# Designing an antibody Fv against a bacterial carrier domain-containing protein

The target's only tyrosine sits in a loop at the binding site, near a helix that carries both hydrophobic and acidic side chains. The target is a bacterial carrier domain-containing protein, and the binder is an antibody Fv. Every structure here is predicted, and every binding outcome is computed from those structures rather than measured.

Target: MHDQLLALITGVVEELNERRSEKIPTEDLPGVVLYGDAGVFDSMHLVNFLALVEEALEDEFDVEISLTSEKAVSRRVSPFSSVRRLIDFIDEEMRLAAAS

Starting design: VH: EVQLQQSGPGLVKPSQTLSLTCAISGDSSELLFVQDNWIRQSPSRGLEWLGRTISTRRVRNDYAVSVKSRITINPDTSKNQFSLQLNSVTPEDTAVYYCARQFGGEDIDDDDEDKSVWGQGTMVTVSS VL: QAVVTQPASVSGSPGQSITISCTGTSSNVRYLYLVSWYQQHPGKAPKLIIYEDKKASSGISYRFSGSKSGNTASLTISGLQAEDEANYYCSSLFLIMSFGGGTKVTVL

Computed backbone of the complex, before any changes:
Amino acid sequence: MHDQLLALITGVVEELNERRSEKIPTEDLPGVVLYGDAGVFDSMHLVNFLALVEEALEDEFDVEISLTSEKAVSRRVSPFSSVRRLIDFIDEEMRLAAAS
Amino acid sequence: EVQLQQSGPGLVKPSQTLSLTCAISGDSSELLFVQDNWIRQSPSRGLEWLGRTISTRRVRNDYAVSVKSRITINPDTSKNQFSLQLNSVTPEDTAVYYCARQFGGEDIDDDDEDKSVWGQGTMVTVSS
Amino acid sequence: QAVVTQPASVSGSPGQSITISCTGTSSNVRYLYLVSWYQQHPGKAPKLIIYEDKKASSGISYRFSGSKSGNTASLTISGLQAEDEANYYCSSLFLIMSFGGGTKVTVL
Repeated sequence: MHDQLLALITGVVEELNERRSEKIPTEDLPGVVLYGDAGVFDSMHLVNFLALVEEALEDEFDVEISLTSEKAVSRRVSPFSSVRRLIDFIDEEMRLAAAS
Repeated sequence: EVQLQQSGPGLVKPSQTLSLTCAISGDSSELLFVQDNWIRQSPSRGLEWLGRTISTRRVRNDYAVSVKSRITINPDTSKNQFSLQLNSVTPEDTAVYYCARQFGGEDIDDDDEDKSVWGQGTMVTVSS
Repeated sequence: QAVVTQPASVSGSPGQSITISCTGTSSNVRYLYLVSWYQQHPGKAPKLIIYEDKKASSGISYRFSGSKSGNTASLTISGLQAEDEANYYCSSLFLIMSFGGGTKVTVL
């Protein structure tokens, strides 16, 4: 699952990079900080990125997961401190959706 | 210059649906994305974010937990508008309601000013 | 539960500096995320003055400055003037908008 999620997120980042003047590095994508002092996004751009990831998840896995809910915001460890953390959060949410 | 103009009734009876519309006008720079929000303000609760709509290839909404079961935000791109519906209102929903557009143009660069434009506000009273 | 808290009021005399605090209320180990500050005069919509903790919005007086340390963000108004009398709100701009309860600034 992690490899599939990484591939999905890589696709979204590559799509964004076609329009960005400063490219998001993809060579060590799991280590890329999404939001915060060293983050590649401000708050508004992060929301847009997460919406694209949600759309890709629906297309690839036919799941409806919210990445911008209060559940994500209230976590002890931010899922947006790195792409790896985001993948962990998505994987957990997908497992919870499958169990219900 | 982007401007937001609100419309809708100022008085709603308990248990009815509050409906407001926000019309957007004015010249916009190249926009990468927009996020359209509803916020309300009451003396007892201050400013309270209710939710937003984000349009990619499909409409996506985020709603505050406190109103999630009763709220709908709908974009209408043909009229350059977005709406708020809040069902089953009570006197605790009495507030000034604001629409607000957040938007960015290009990627993050040295012109990364946070752009946020608010409507004029609509006082909505919920009373029998 | 509120994500951030503010004092109910702050006052100062013309020419003085005042500071308004915005403190995270979460028990989690995370830091307070990027903070914005809004100014609201009576009968008006809120106006964004500071975003991303310390960046001034376009056209905002240099007398307004923001800072953040740990779980507390601060708005400082230097050279206090009568027109600064307003309500001031902090917000967390992380994913969802969460607002503090507001601080009424009185110029004595």

Binder residues are marked VH or VL and numbered sequentially along each chain; unmarked residues are the target's. The template is the best design so far.

Trial 1. Tyrosine goes in place of VH Phe103, a CDR-H3 residue that only grazes Met44. The swap is worth a look because it doesn't move predicted binding. The tyrosine finds no lasting contact, so its hydroxyl probably has nothing to offer here. The template stays.

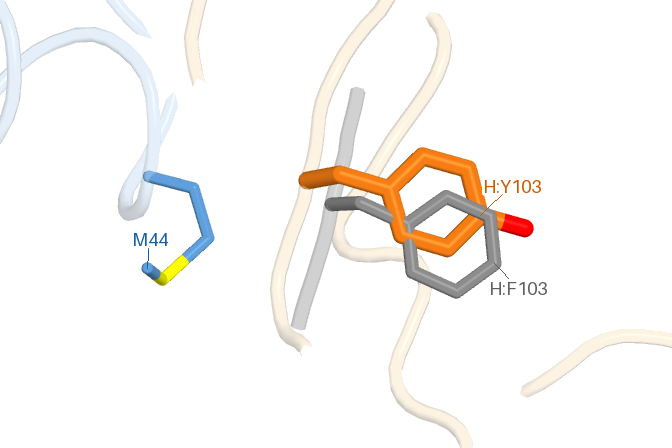
Tyrosine (orange) in place of VH Phe103 (gray), beside target Met44 (blue). Each close-up shows one of several predicted models, with close polar atoms joined by dashes; the description keeps to bonds found in a majority of the models.

Trial 2. Glutamate goes in place of VL Leu34, which rests against Tyr35 from CDR-L1. With the template as the baseline, the swap raises predicted affinity. The glutamate hydrogen-bonds to Tyr35 and the backbone of Ser43. These bonds, which a leucine side chain cannot make, appear to outweigh repulsion from nearby Asp42. This design becomes the template.

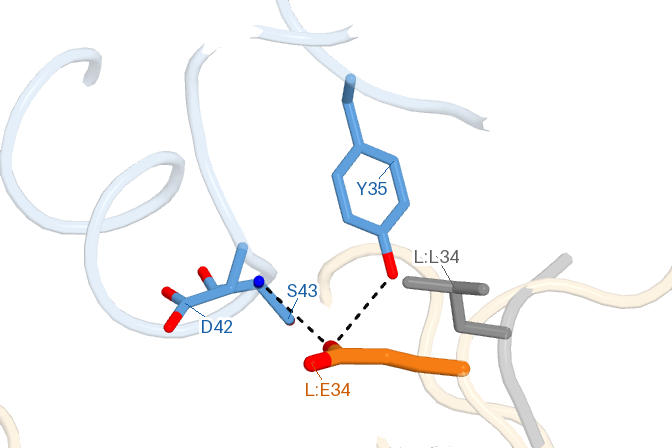
Glutamate in place of VL Leu34, with target Tyr35, Asp42 and Ser43.

Trial 3. Lysine goes in place of VH Arg60, and valine in place of VH Glu113. The CDR-H2 arginine lies along Ala51, Glu54 and Glu55 and forms salt bridges with Glu54 and Glu58; VH Glu113 has no stable contact. As for binding, the variant is predicted to hold the target more tightly. The lysine keeps the Glu54 bridge and adds a hydrogen bond to Thr68. The valine finds no partner, making lysine the likelier cause, though neither is tested alone. Both are carried forward.

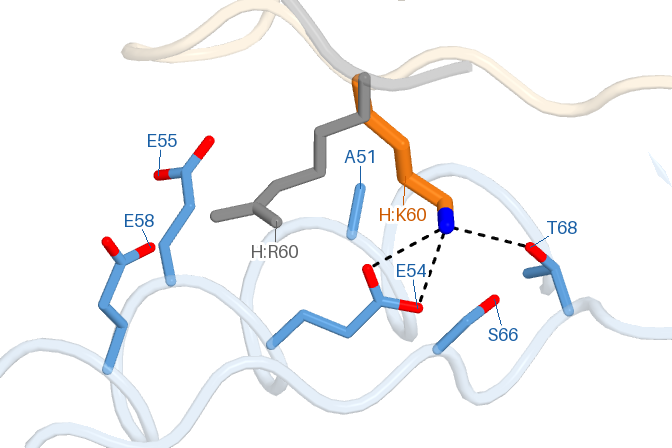
Lysine in place of VH Arg60, with target Ala51, Glu54, Glu58 and Thr68.

Trial 4. The swaps are arginine in place of VH Gln35, serine in place of VH Gly104, threonine in place of VL Val29 and leucine in place of VL Phe94. The glutamine touches Met44 and Val47, the phenylalanine touches Tyr35, Val73 and Phe80, and the others touch little or nothing. This variant is expected to bind less tightly than the template. The arginine bonds to Asn48 but leaves Val47, the leucine misses Phe80, and VH Phe33 slips off Met44 and His45. Reduced packing may be the cost, and the template stays.

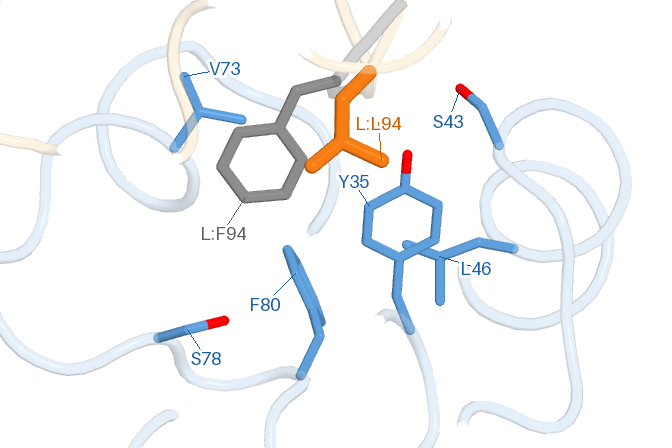
Leucine in place of VL Phe94, with target Tyr35, Ser43, Val73 and Phe80.

Trial 5. Valine goes in place of VH Arg58, which pairs with Glu58 and Asp59, and arginine in place of VH Lys60, which links Glu54 and Thr68. Against the target, the swaps make for a worse predicted binder. The valine merely touches Glu55, while the new arginine bridges to Glu58 and gives up Thr68. Removing a positive charge from this acidic stretch plausibly contributes. Neither swap is kept.

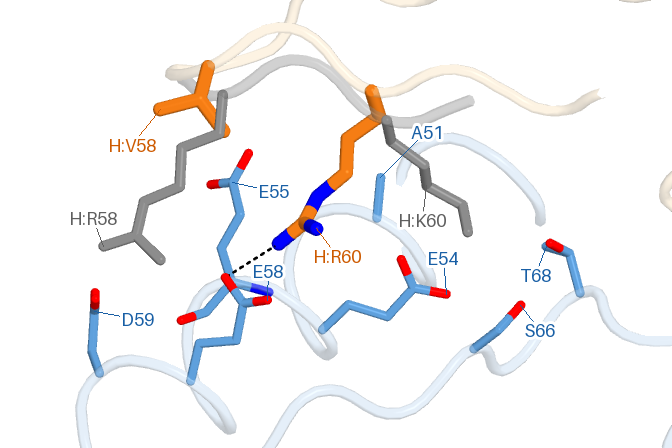
Arginine in place of VH Lys60 and valine in place of VH Arg58, with target Glu54, Glu55, Glu58, Asp59 and Thr68.

Trial 6. This trial puts valine in place of VH Gly105, tyrosine in place of VL Asn28, glycine in place of VL Tyr33 and tryptophan in place of VL Leu95. In that order, the old residues bond to His45, graze Arg76, cover Tyr35 and Gly36, and nestle among Leu46, Thr68, Ala72, Val73 and Phe80. Modelled binding deteriorates. The new tyrosine reaches Ser74, but the His45 bond disappears, the glycine hardly meets Tyr35, and the tryptophan misses Leu46 and Ala72, perhaps through its bulk. Any of these losses could matter, and the template stays.

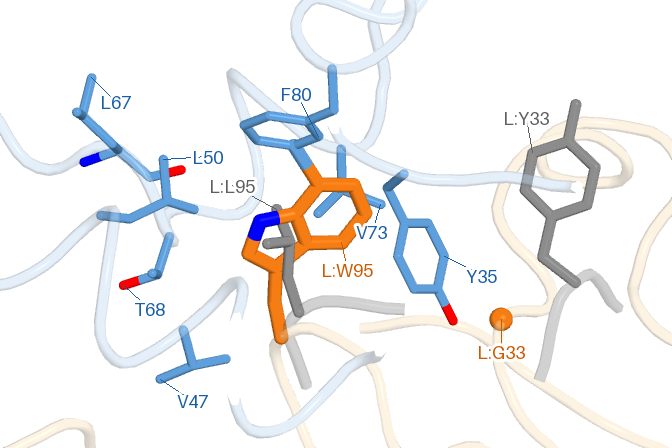
Tryptophan in place of VL Leu95 and glycine in place of VL Tyr33, with target Tyr35, Thr68, Val73 and Phe80.

Trial 7. Leucine goes in place of VL Glu34, the partner of Tyr35 and Ser43, and proline in place of VL Leu95, which occupies the hydrophobic patch around Phe80. The pair deserves a look because it greatly impairs predicted binding. The binder shifts, the new leucine lacks the Ser43 hydrogen bond, and the proline retains only Thr68 and Val73. Undoing trial 2 probably explains part of the drop, and proline may also distort CDR-L3. Both are discarded.

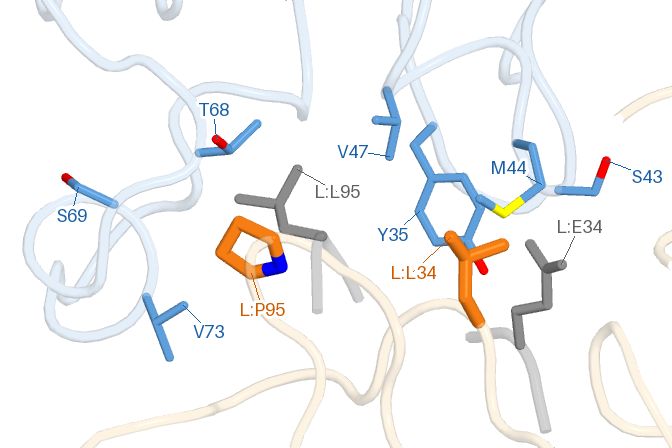
Proline in place of VL Leu95 and leucine in place of VL Glu34, with target Tyr35, Ser43, Thr68 and Val73.

Trial 8. Glycine goes in place of VH Phe33, which lies over Met44, His45 and Asn48 from CDR-H1, and asparagine in place of VL Tyr31, which touches Val73. Relative to the template, the swaps lower computed affinity. The glycine backbone bonds to Asn48, and the new asparagine has no regular partner. Losing the packing of either ring could be responsible. The template stays.

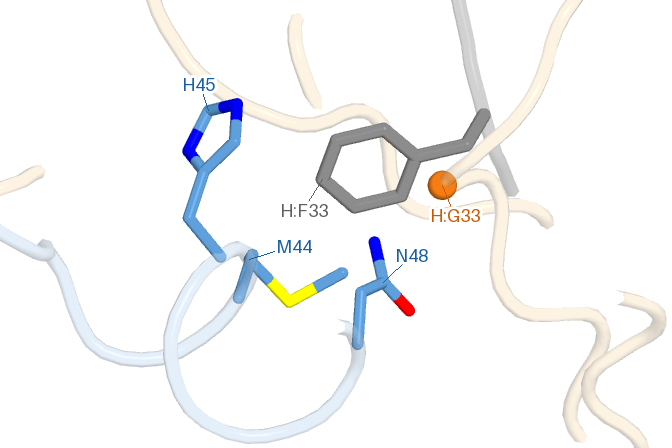
Glycine in place of VH Phe33, with target Met44, His45 and Asn48.

Trial 9. Valine goes in place of VH Thr56, a CDR-H2 residue that touches Leu52 and hydrogen-bonds to Glu55. With this swap, the design is predicted to bind much like the template. The valine meets Asn48 and Leu52, and the added packing may offset the lost bonding to Glu55. The swap is not adopted here.

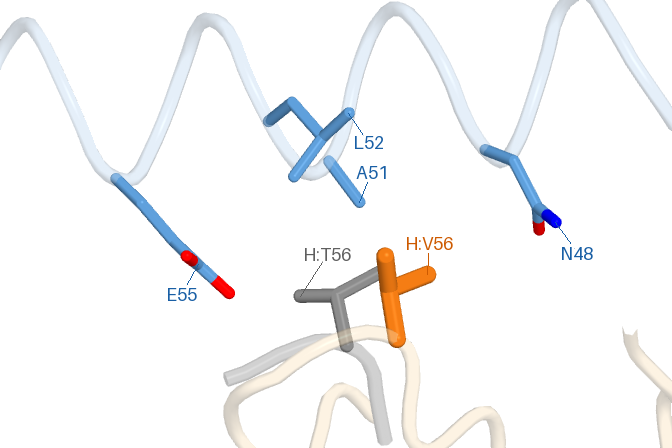
Valine in place of VH Thr56, with target Asn48, Leu52 and Glu55.

Trial 10. Aspartate goes in place of VH Glu106, which brushes Leu16, Arg19, Arg20 and His45 from CDR-H3. The variant is expected to bind about as tightly as the template. The aspartate forms a salt bridge with Arg19, and VH Arg57 trades Glu15 for Asp59. The Arg19 bridge may be too exposed to water to add much. The template stays.

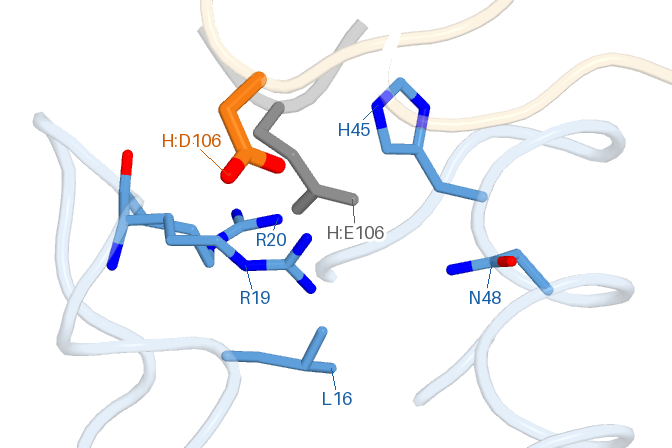
Aspartate in place of VH Glu106, with target Leu16, Arg19, Arg20 and His45.

Trial 11. Proline goes in place of VH Ile108, a CDR-H3 residue with no consistent contact in the template. Against the target, this makes for an essentially unchanged binder in the predictions. The proline touches Arg20 and His45, and VH Glu106 pairs with Arg19, but VH Asp109 nears Glu22, where repulsion may cancel the gains. The swap is not kept.

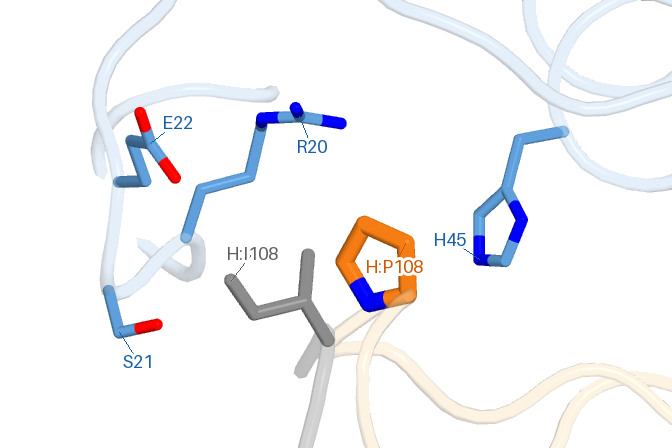
Proline in place of VH Ile108, with target Arg20, Glu22 and His45.

Trial 12. Glycine goes in place of VH Phe33, which covers Met44, His45 and Asn48, and arginine in place of VH Lys60, which holds Ala51, Glu54 and Thr68. Computed binding weakens. The glycine again bonds to Asn48, and the arginine gains Glu58 but loses Thr68. The result agrees with trials 5 and 8 without separating the two swaps. The template stays.

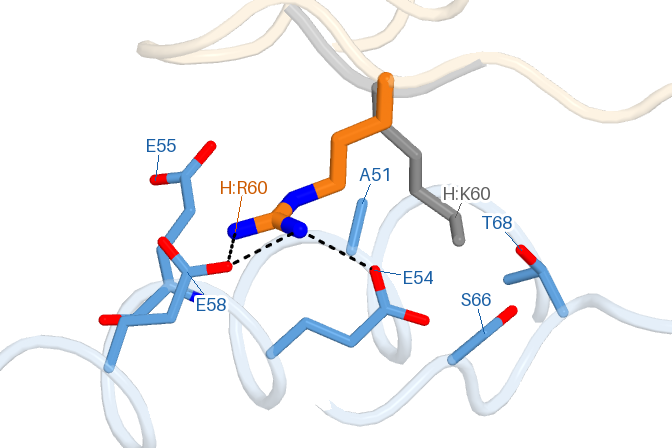
Arginine in place of VH Lys60, with target Ala51, Glu54, Glu58 and Thr68.

Trial 13. Phenylalanine goes in place of VH Arg52, which leans on Val47, and methionine in place of VH Asp107, which hydrogen-bonds to Ser21. The pair is worth noting because it impairs modelled binding. The phenylalanine only skims Thr68 and the methionine only skims Arg19, so these hydrophobic side chains apparently find little to replace the old contacts. Neither is kept.

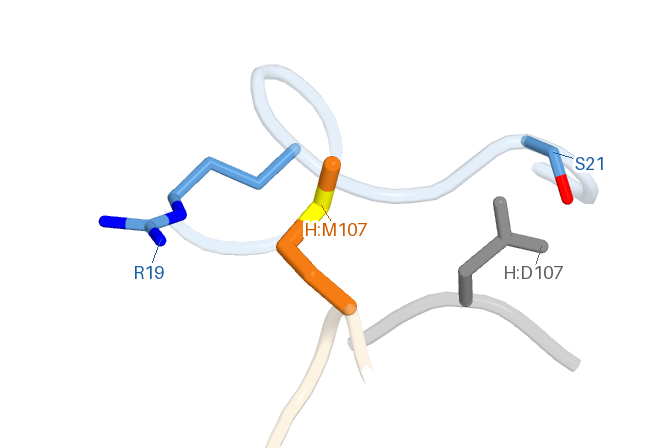
Methionine in place of VH Asp107, with target Arg19 and Ser21.

Trial 14. The swaps are threonine in place of VH Leu32, asparagine in place of VH Phe33, valine in place of VH Thr56 and leucine in place of VL Ile96. VH Leu32 has no settled contact, VH Phe33 covers Met44, His45 and Asn48, VH Thr56 meets Leu52 and Glu55, and VL Ile96 grazes Glu70. With the template as the baseline, predicted affinity rises. The asparagine hydrogen-bonds to Asn48, the valine touches Asn48 and Leu52, the new leucine reaches Val73, and the new threonine stays free. VH Arg57 and VH Arg58 also make new contacts with Glu55. The valine was neutral alone, so the gain probably needs the other swaps, singly or in combination. All four enter the template.

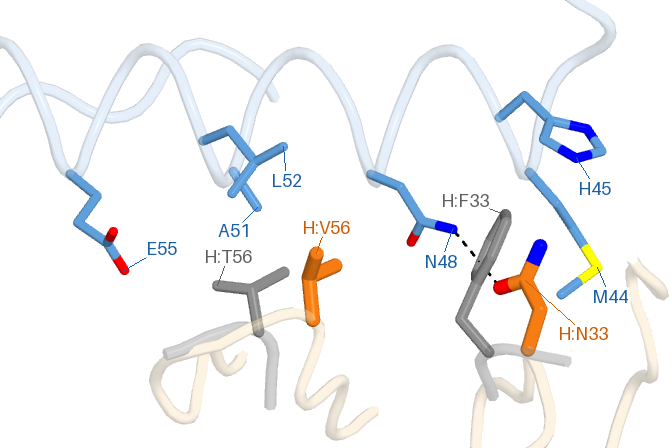
Valine in place of VH Thr56 and asparagine in place of VH Phe33, with target Met44, His45, Asn48, Leu52 and Glu55.

Trial 15. This trial puts asparagine in place of VH Ile54, phenylalanine in place of VH Val56, serine in place of VH Arg57 and isoleucine in place of VL Leu95. In that order, the old residues brush Val47 and Asn48, touch Asn48 and Leu52, bridge to Glu15 and Glu55, and sit among Leu46, Thr68, Val73 and Phe80. As for binding, the variant is predicted to hold the target far more loosely. The asparagine and serine have no stable partners, the phenylalanine keeps only Asn48, and the new isoleucine misses Leu46 and Phe80. Lost charge pairing and poorer packing probably add up. The template stays.

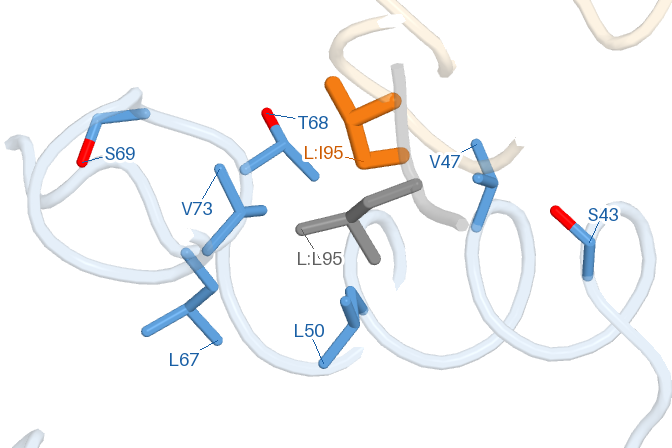
Isoleucine in place of VL Leu95, with target Ser43, Val47, Thr68 and Val73.

The best design overall comes from trial 14 and is predicted to bind far better than the start, with a confidently modelled interface. Its new residues are VH Thr32, VH Asn33, VH Val56, VH Lys60, VH Val113, VL Glu34 and VL Leu96.

Final design: VH: EVQLQQSGPGLVKPSQTLSLTCAISGDSSELTNVQDNWIRQSPSRGLEWLGRTISVRRVKNDYAVSVKSRITINPDTSKNQFSLQLNSVTPEDTAVYYCARQFGGEDIDDDDVDKSVWGQGTMVTVSS VL: QAVVTQPASVSGSPGQSITISCTGTSSNVRYLYEVSWYQQHPGKAPKLIIYEDKKASSGISYRFSGSKSGNTASLTISGLQAEDEANYYCSSLFLLMSFGGGTKVTVL

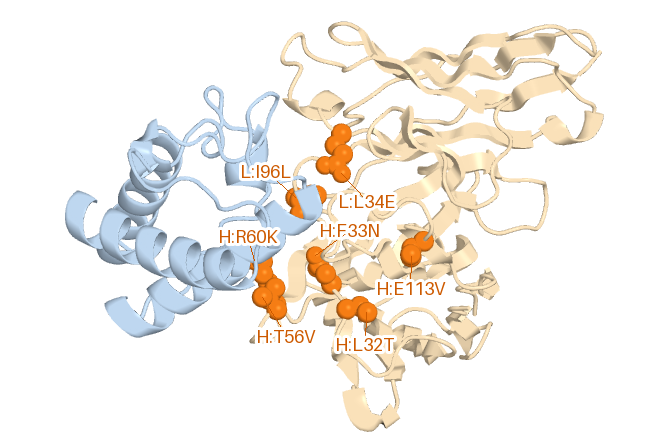
The final complex, with the target pale blue, the binder pale orange and the side chains that differ from the start as orange spheres.

The predictions favor a positively charged CDR-H2 facing the acidic helix: arginines at VH 57 and VH 58, and a lysine at VH 60 that reaches both Glu54 and Thr68. Around Tyr35, Val73 and Phe80 they favor phenylalanine at VL 94, leucines at VL 95 and VL 96, and tyrosines at VL 31 and VL 33. Hydrogen-bonding side chains suit VL 34 and VH 33: glutamate for Tyr35 and Ser43, and asparagine for Asn48. Only the glutamate's benefit is isolated; the rest is inferred from contacts and grouped swaps.

Designs fare worse in the predictions when their swaps remove CDR-H2 arginines, replace contacting aromatic rings with glycine, or put tryptophan, proline or isoleucine at VL 95. The single swaps tried in CDR-H3 make little difference, even when they add contacts.